# Designing a minibinder against a YqgF/RNase H-like domain

The target is a YqgF/RNase H-like domain-containing protein from Actinomycetota.

Target sequence: MNILSIDYGERYLGLAVYVTKSNTKFALKIVDTKKSDLIEVLKNVVSEYSISKVAIGYPIGLNNNPTRMSGLTDEFIKNILLNKLDIDVIKVDERMTSSVVTKSNKERIDDISALEILETYLSNV

Starting binder: NPADLPQPFPIIIGQKRVTLEVAANSSDAEVERRLERIRRAAERQGGDADEAVEVGRRLVRRLRQ

Computed backbone of the complex, before any changes:
Amino acid sequence: MNILSIDYGERYLGLAVYVTKSNTKFALKIVDTKKSDLIEVLKNVVSEYSISKVAIGYPIGLNNNPTRMSGLTDEFIKNILLNKLDIDVIKVDERMTSSVVTKSNKERIDDISALEILETYLSNV
Amino acid sequence: NPADLPQPFPIIIGQKRVTLEVAANSSDAEVERRLERIRRAAERQGGDADEAVEVGRRLVRRLRQ
């Protein structure tokens, strides 16, 4: 069972992968949806790594209150992951991730964030 | 040239973090030396070493495209 983790954003998505057979976790890539077809990228990753489940970061606010990004993430899960990819999805509460990595330089780190989401999921199973 | 600078690819194998440091123009011999570190880490962690090396090779191919 190989797992794709996603740090979802409106423009940029971070991707990380767990390969069960080798017991490896790694940051895979950052998808810029203005430059790439997101559905095609995700289909290719699912095929290349034989992904059976998606772990997606779920942003929830203080006192368990949903945020605008919670709603957008729910729409992404429904319309893309479940509908177009027909793949099992687990939400990972981003408040439980081991660290929040801020972008202090120009370089994006969304794939590292996806790796942290993946590690959080795996530590709870 | 930025393509000549090694890029770090952190890979976690079991409980160990291994960084694959390669540039797009790294020689095949240098790539194989870096992949051997991944193989040894997978062997020590009880994972499938051939599969772990293949993960590393795919990351190198992506860098070179």

Every structure and binding change described here is a computational prediction, not an experimental observation.

## The binder's strand beside target K25

The starting binder is our first template, the best design so far, on which swaps are made. We begin with I11F, in the binder's second strand, where isoleucine rests against target T24 and F26. The predicted effect on binding is unfavorable. The variant cannot be placed on the target with confidence, so there are no new contacts to read. An aromatic ring may simply be too bulky here.

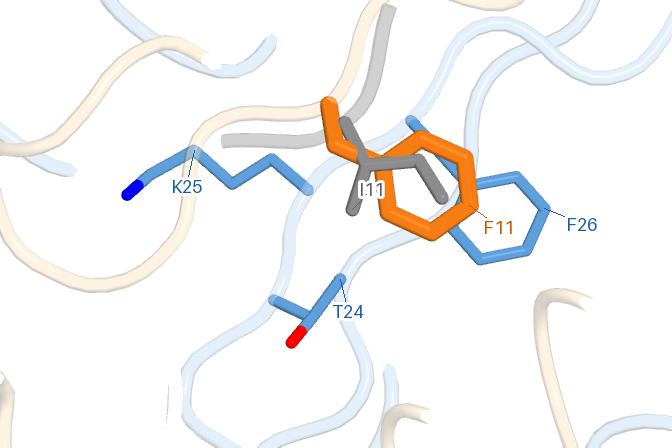
Binder swap I11F near target T24, K25 and F26, with the old side chain in gray, the new one in orange and target residues in blue. The close-ups each come from a single predicted structure, whose polar contacts are dashed; only those that persist from model to model count as bonds in the text.

Next is I12L/R62K. Binder I12 pairs its backbone with target K25 and lays its side chain against K25, L115 and E119. R62, in the binder's second helix, hydrogen-bonds to the backbone of target L28 and leans on K29. The predicted consequence is weakened binding, again without a reliable pose. Both swaps look conservative, but leucine lacks the beta branching that suits a strand, and lysine offers fewer hydrogen-bond donors than arginine. Either could be responsible.

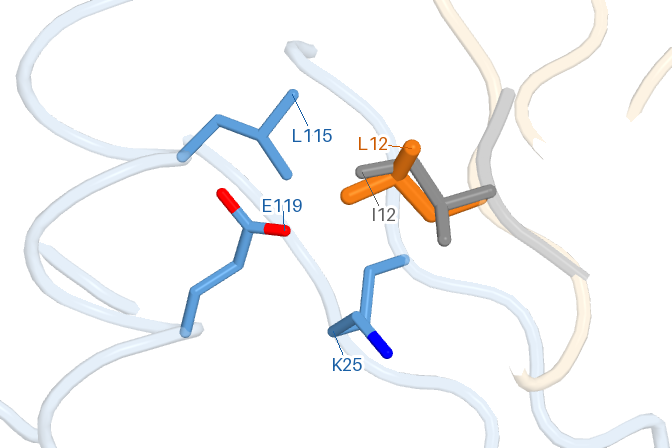
Binder swap I12L with target K25, L115 and E119.

A3P/I12L/A52V combines the same strand swap with changes at loop residue A3, which has no steady target contact, and helix residue A52, which grazes target S22 and T24. Were the binder to take on all three, the expected result would be a large loss of binding. The complex is too uncertain to interpret. I12L recurs, which makes it a suspect, but its companions may add damage of their own.

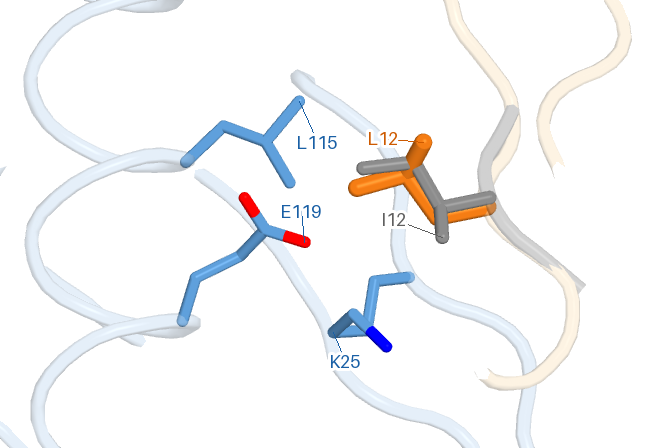
Binder swap I12L shown against target K25, L115 and E119.

I12Q/R62V returns to the strand residue beside target K25 and L115 and the arginine that reaches target L28. Once the pair is introduced, the modelled interaction weakens sharply, and no dependable placement emerges. Glutamine would put a polar amide against a largely nonpolar patch, while valine cannot make arginine's side-chain hydrogen bond. We cannot separate the two effects.

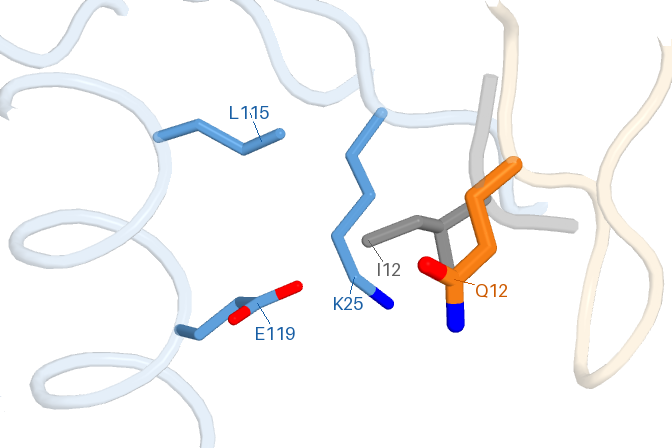
Binder swap I12Q beside target K25, L115 and E119.

## The helix and strand around target F26

Consider L59V, which shortens a helix residue lying against target F26. It is predicted to leave binding about where it was. V59 has no steady target contact and binder I12 loses touch with E119, but binder F9 now meets F26 and A27. That new packing may offset the losses. With nothing gained overall, the template keeps L59.

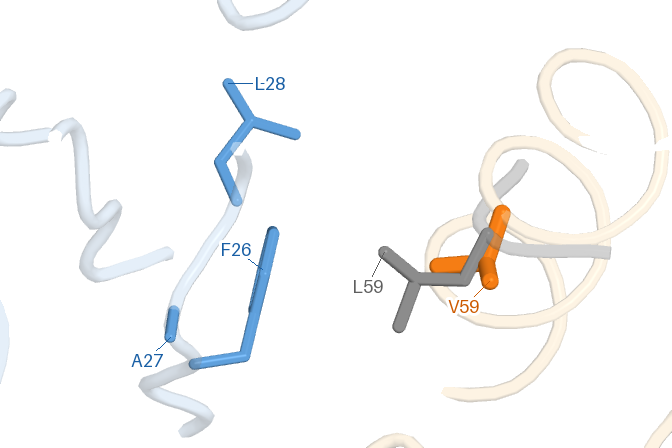
Binder swap L59V with target F26, A27 and L28.

P10Q/I12L/I13A alters the strand and the loop leading into it. P10 brushes target K25, F26, A27 and I112, I12 touches K25, L115 and E119, and I13 sits against T24. The computed effect on binding is unfavorable. L12 keeps the backbone pairing and the contacts with K25 and L115, but not E119. Q10 no longer reaches I112, and A13 only skims N23 and T24.

Elsewhere, binder G14 gains a hydrogen bond to K25 and binder E51 meets K21, while binder R58 loses its salt bridge to E48. Thinner nonpolar packing along the strand is a plausible cause, though no single swap can be blamed.

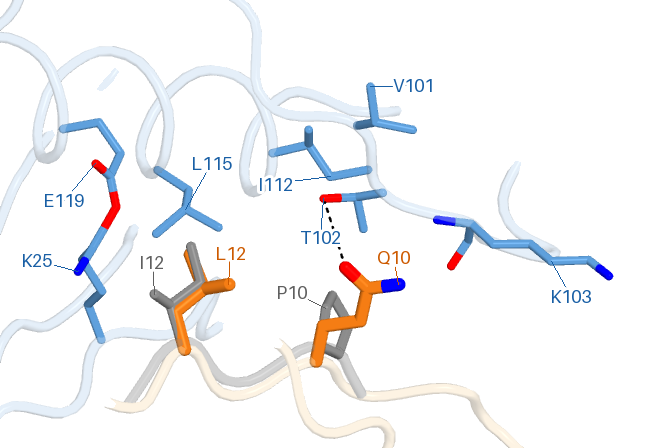
Binder swaps I12L and P10Q amid target residues including K25, I112, L115 and E119.

E51N/V55I moves to the second helix, where E51 touches target V19 and S22, and V55 touches F26. The predicted consequence is strengthened binding, and this design becomes the template. N51 lies against K21 and S22 and hydrogen-bonds to S22. I55 spans V19, T24 and F26, while binder I11 eases away from T24. Isoleucine's extra carbon probably fills the space over the target's sheet better, and the short amide suits the serine hydroxyl. The credit belongs to the pair.

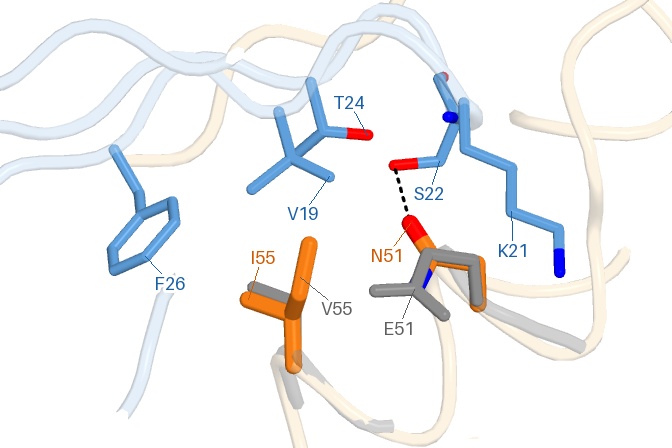
Binder swaps V55I and E51N with target V19, K21, S22, T24 and F26.

In this template, binder I11 only grazes target T24, K25 and F26. Were it changed by I11T, the predicted result would be a large loss of binding. T11 actually sits more firmly against F26, so the contacts do not explain the drop. Taken with I11F, it suggests that the position needs a medium-sized, fully nonpolar side chain, perhaps to support the binder's own fold.

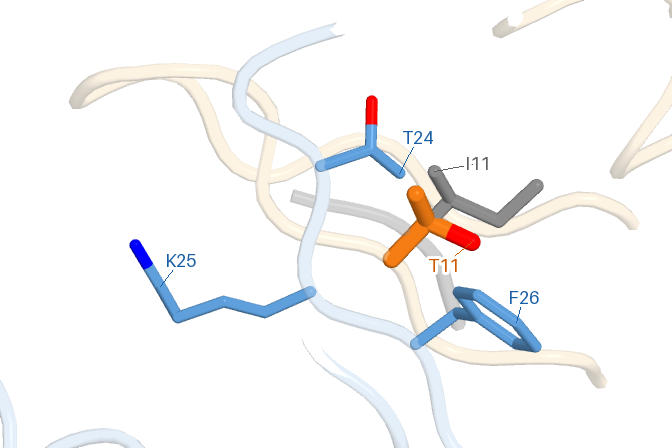
Binder swap I11T beside target T24, K25 and F26.

R17S/I55V replaces a loop arginine that lightly touches target E119 and the isoleucine spanning V19, T24 and F26. Once both are introduced, the computed interaction weakens greatly. S17 has no steady contact, and V55 keeps V19 and F26 but gives up T24, which binder I11 picks up again. The result fits a preference for isoleucine at 55, but removing a positive charge near E119 could matter as much.

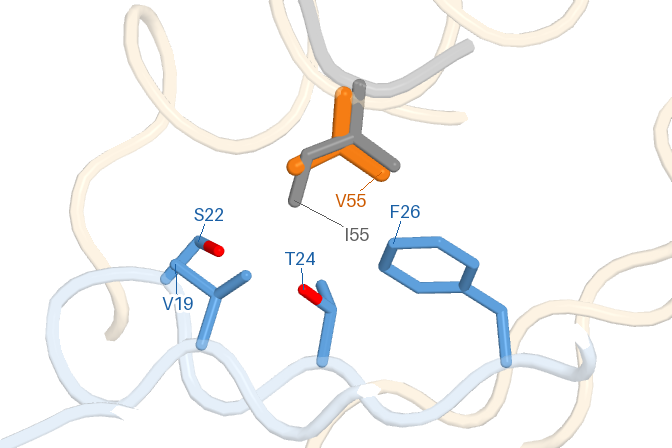
Binder swap I55V with target V19, S22, T24 and F26.

## The outer helix and the strand pairing

Consider R58M/R62L, farther along the helix, where the template's R58 lies against target E48 and Y49 and its R62 against K29. The swaps are expected to worsen binding. M58 contacts F26, L28 and Y49 but leaves E48, and L62 only brushes L28. The added nonpolar contact apparently does not make up for losing the arginines, possibly because acidic E48 favors a positive neighbor.

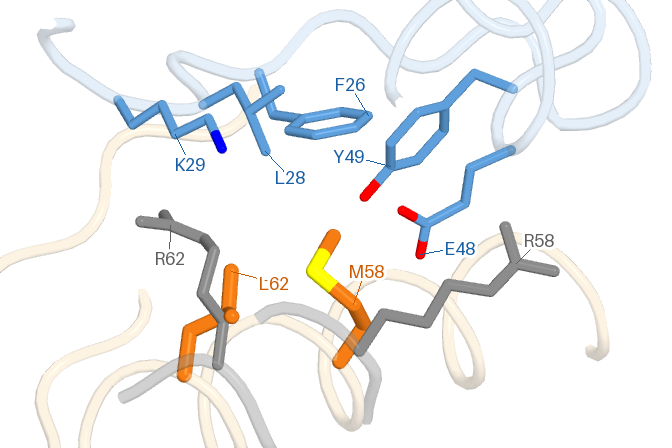
Binder swaps R58M and R62L with target F26, L28, K29, E48 and Y49.

Back on the strand, I13S changes only the isoleucine resting on target T24. Its predicted effect is strongly unfavorable, and the binder's position becomes uncertain. Because this swap comes alone, it shows that position 13 matters. Serine probably gives up both the nonpolar cover over T24 and isoleucine's preference for a strand.

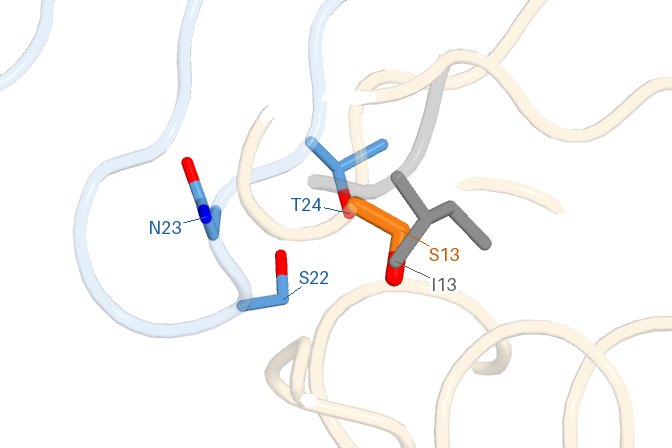
Binder swap I13S, laid onto the earlier design's pose, near target S22, N23 and T24.

P10L/I12G/I55W changes the proline against target I112, the strand residue paired with K25, and the helix residue over V19, T24 and F26. The modelled consequence is much weaker binding, with no trustworthy complex to inspect. Glycine removes a packing side chain and loosens the backbone, leucine lacks proline's rigidity, and tryptophan may overfill the space over the sheet. Any of these could contribute.

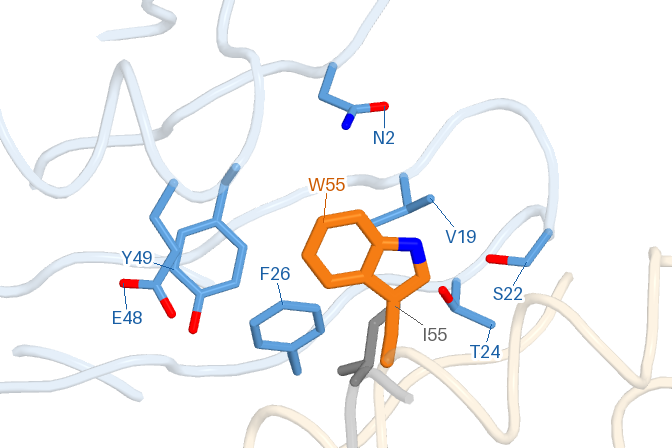
Binder swap I55W among target residues including V19, T24, F26 and Y49.

## The loops and their neighbors

Binder T19 sits in a loop and has no steady contact with the target. Were the binder to take on T19P, the predicted result would be improved binding, so the swap joins the template. P19 makes no steady contact either. Elsewhere, binder P10 settles against target A27, and binder R62 leaves K29. The benefit looks indirect: proline may stiffen the loop and help position the nearby strand.

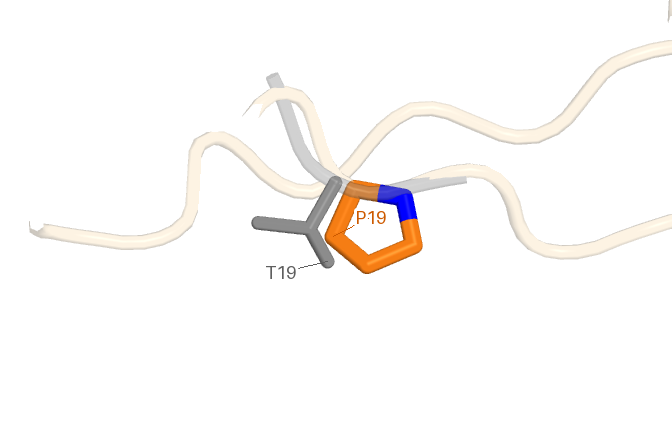
Binder swap T19P, with no target residue close enough to be drawn.

P10E/I13E acts at both ends of the strand pairing. P10 now has a backbone hydrogen bond to target A27 and touches A27 and I112, while I13 still rests on T24. Once the glutamates are introduced, the predicted interaction weakens severely, and no pose can be relied on. Charges are likely to be costly where nonpolar side chains were packing. That agrees with I13S, though it leaves the share of P10E unknown.

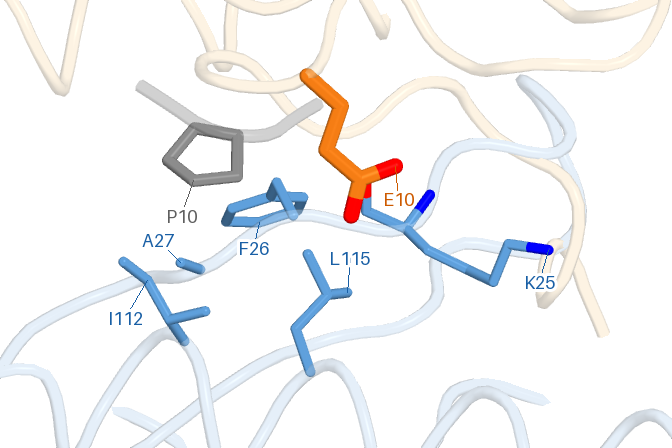
Binder swap P10E, laid onto the earlier design's pose, with target K25, F26, A27, I112 and L115.

Consider P2N/I12A/R58P. Loop residue P2 has no steady target contact, and I12 meets target K25, L115 and E119. R58, in this template, touches Y49 and holds E48 through a salt bridge and a hydrogen bond to its backbone. The combination is predicted to worsen binding greatly, and the docking is unresolved. Alanine would lose most of the packing at 12, while proline would remove the salt bridge and could distort the helix.

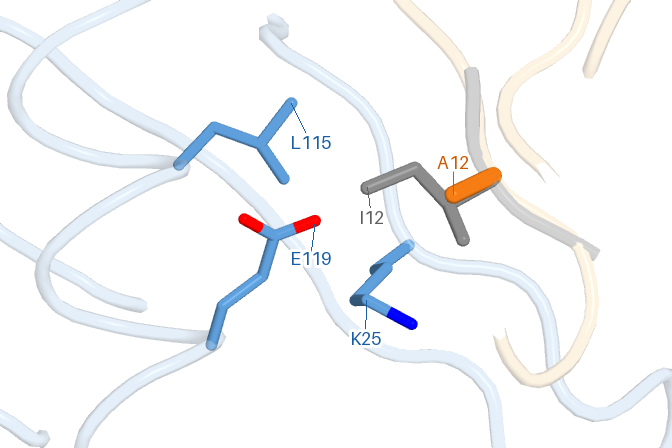
Binder swap I12A with target K25, L115 and E119.

L5R/I38L/Q45E changes one loop residue and two in the binder's first helix, none in steady contact with the target. The computed effect on binding is favorable, and all three swaps are carried forward. R5 just reaches target E107, E45 brushes N23, and L38 stays out of contact. Binder G14 also gains a backbone hydrogen bond to K25. Attraction between R5 and acidic E107 may help, as may a better-seated strand, but these modest changes do not single out a cause.

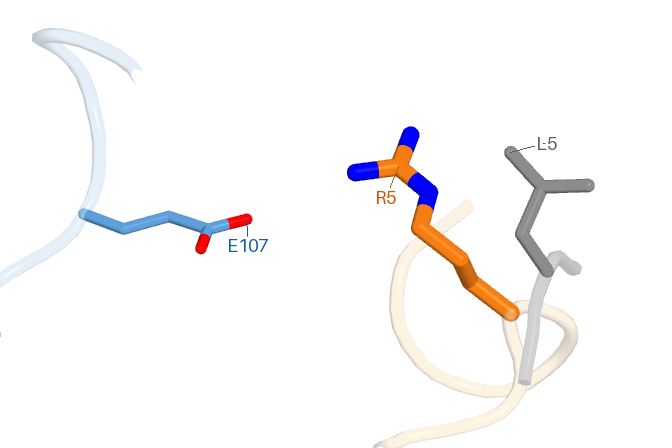
Binder swap L5R with target E107.

## The interface as a whole

The best design carries L5R/T19P/I38L/Q45E/E51N/V55I. It is predicted to bind far better than the starting binder, and its interface is modelled with confidence.

Final binder: NPADRPQPFPIIIGQKRVPLEVAANSSDAEVERRLERLRRAAEREGGDADNAVEIGRRLVRRLRQ

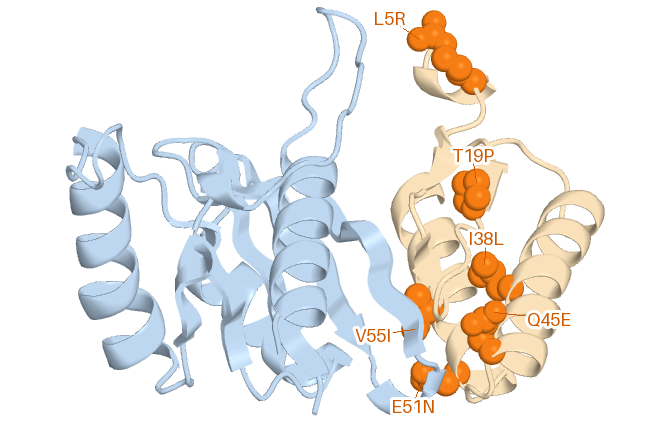
The whole final complex, with the target in pale blue, the binder in pale orange and side chains that differ from the start as orange spheres.

The predictions favor a binder that pairs with the target's exposed strand, with binder P10, I12 and G14 making backbone hydrogen bonds to target A27, K25 and N23. The side chains here should be nonpolar and moderate in size: proline at 10 against A27 and I112, and isoleucines at 11 against F26, at 12 against K25, L115 and E119, and at 13 against T24. Single swaps support positions 11 and 13 directly. Every design that changes 10 or 12 also fares worse, though always with other swaps present.

On the second helix, the favored pairing is I55 over target V19, T24 and F26 with N51 hydrogen-bonded to S22. Position 59 tolerates leucine or valine. Complementary charges surround this center, with binder R17, D48 and R58 forming salt bridges to target E119, K21 and E48. Binder R62 ends up near the like charge of K29, yet no design that replaces it does better. Positions with little or no contact also deserve attention, as proline at binder position 19 shows.

The predictions argue against shrinking the strand's isoleucines or making them polar or charged, and against phenylalanine at 11. On less direct evidence, they also disfavor tryptophan at 55, proline within the second helix, and trading that helix's arginines for nonpolar side chains.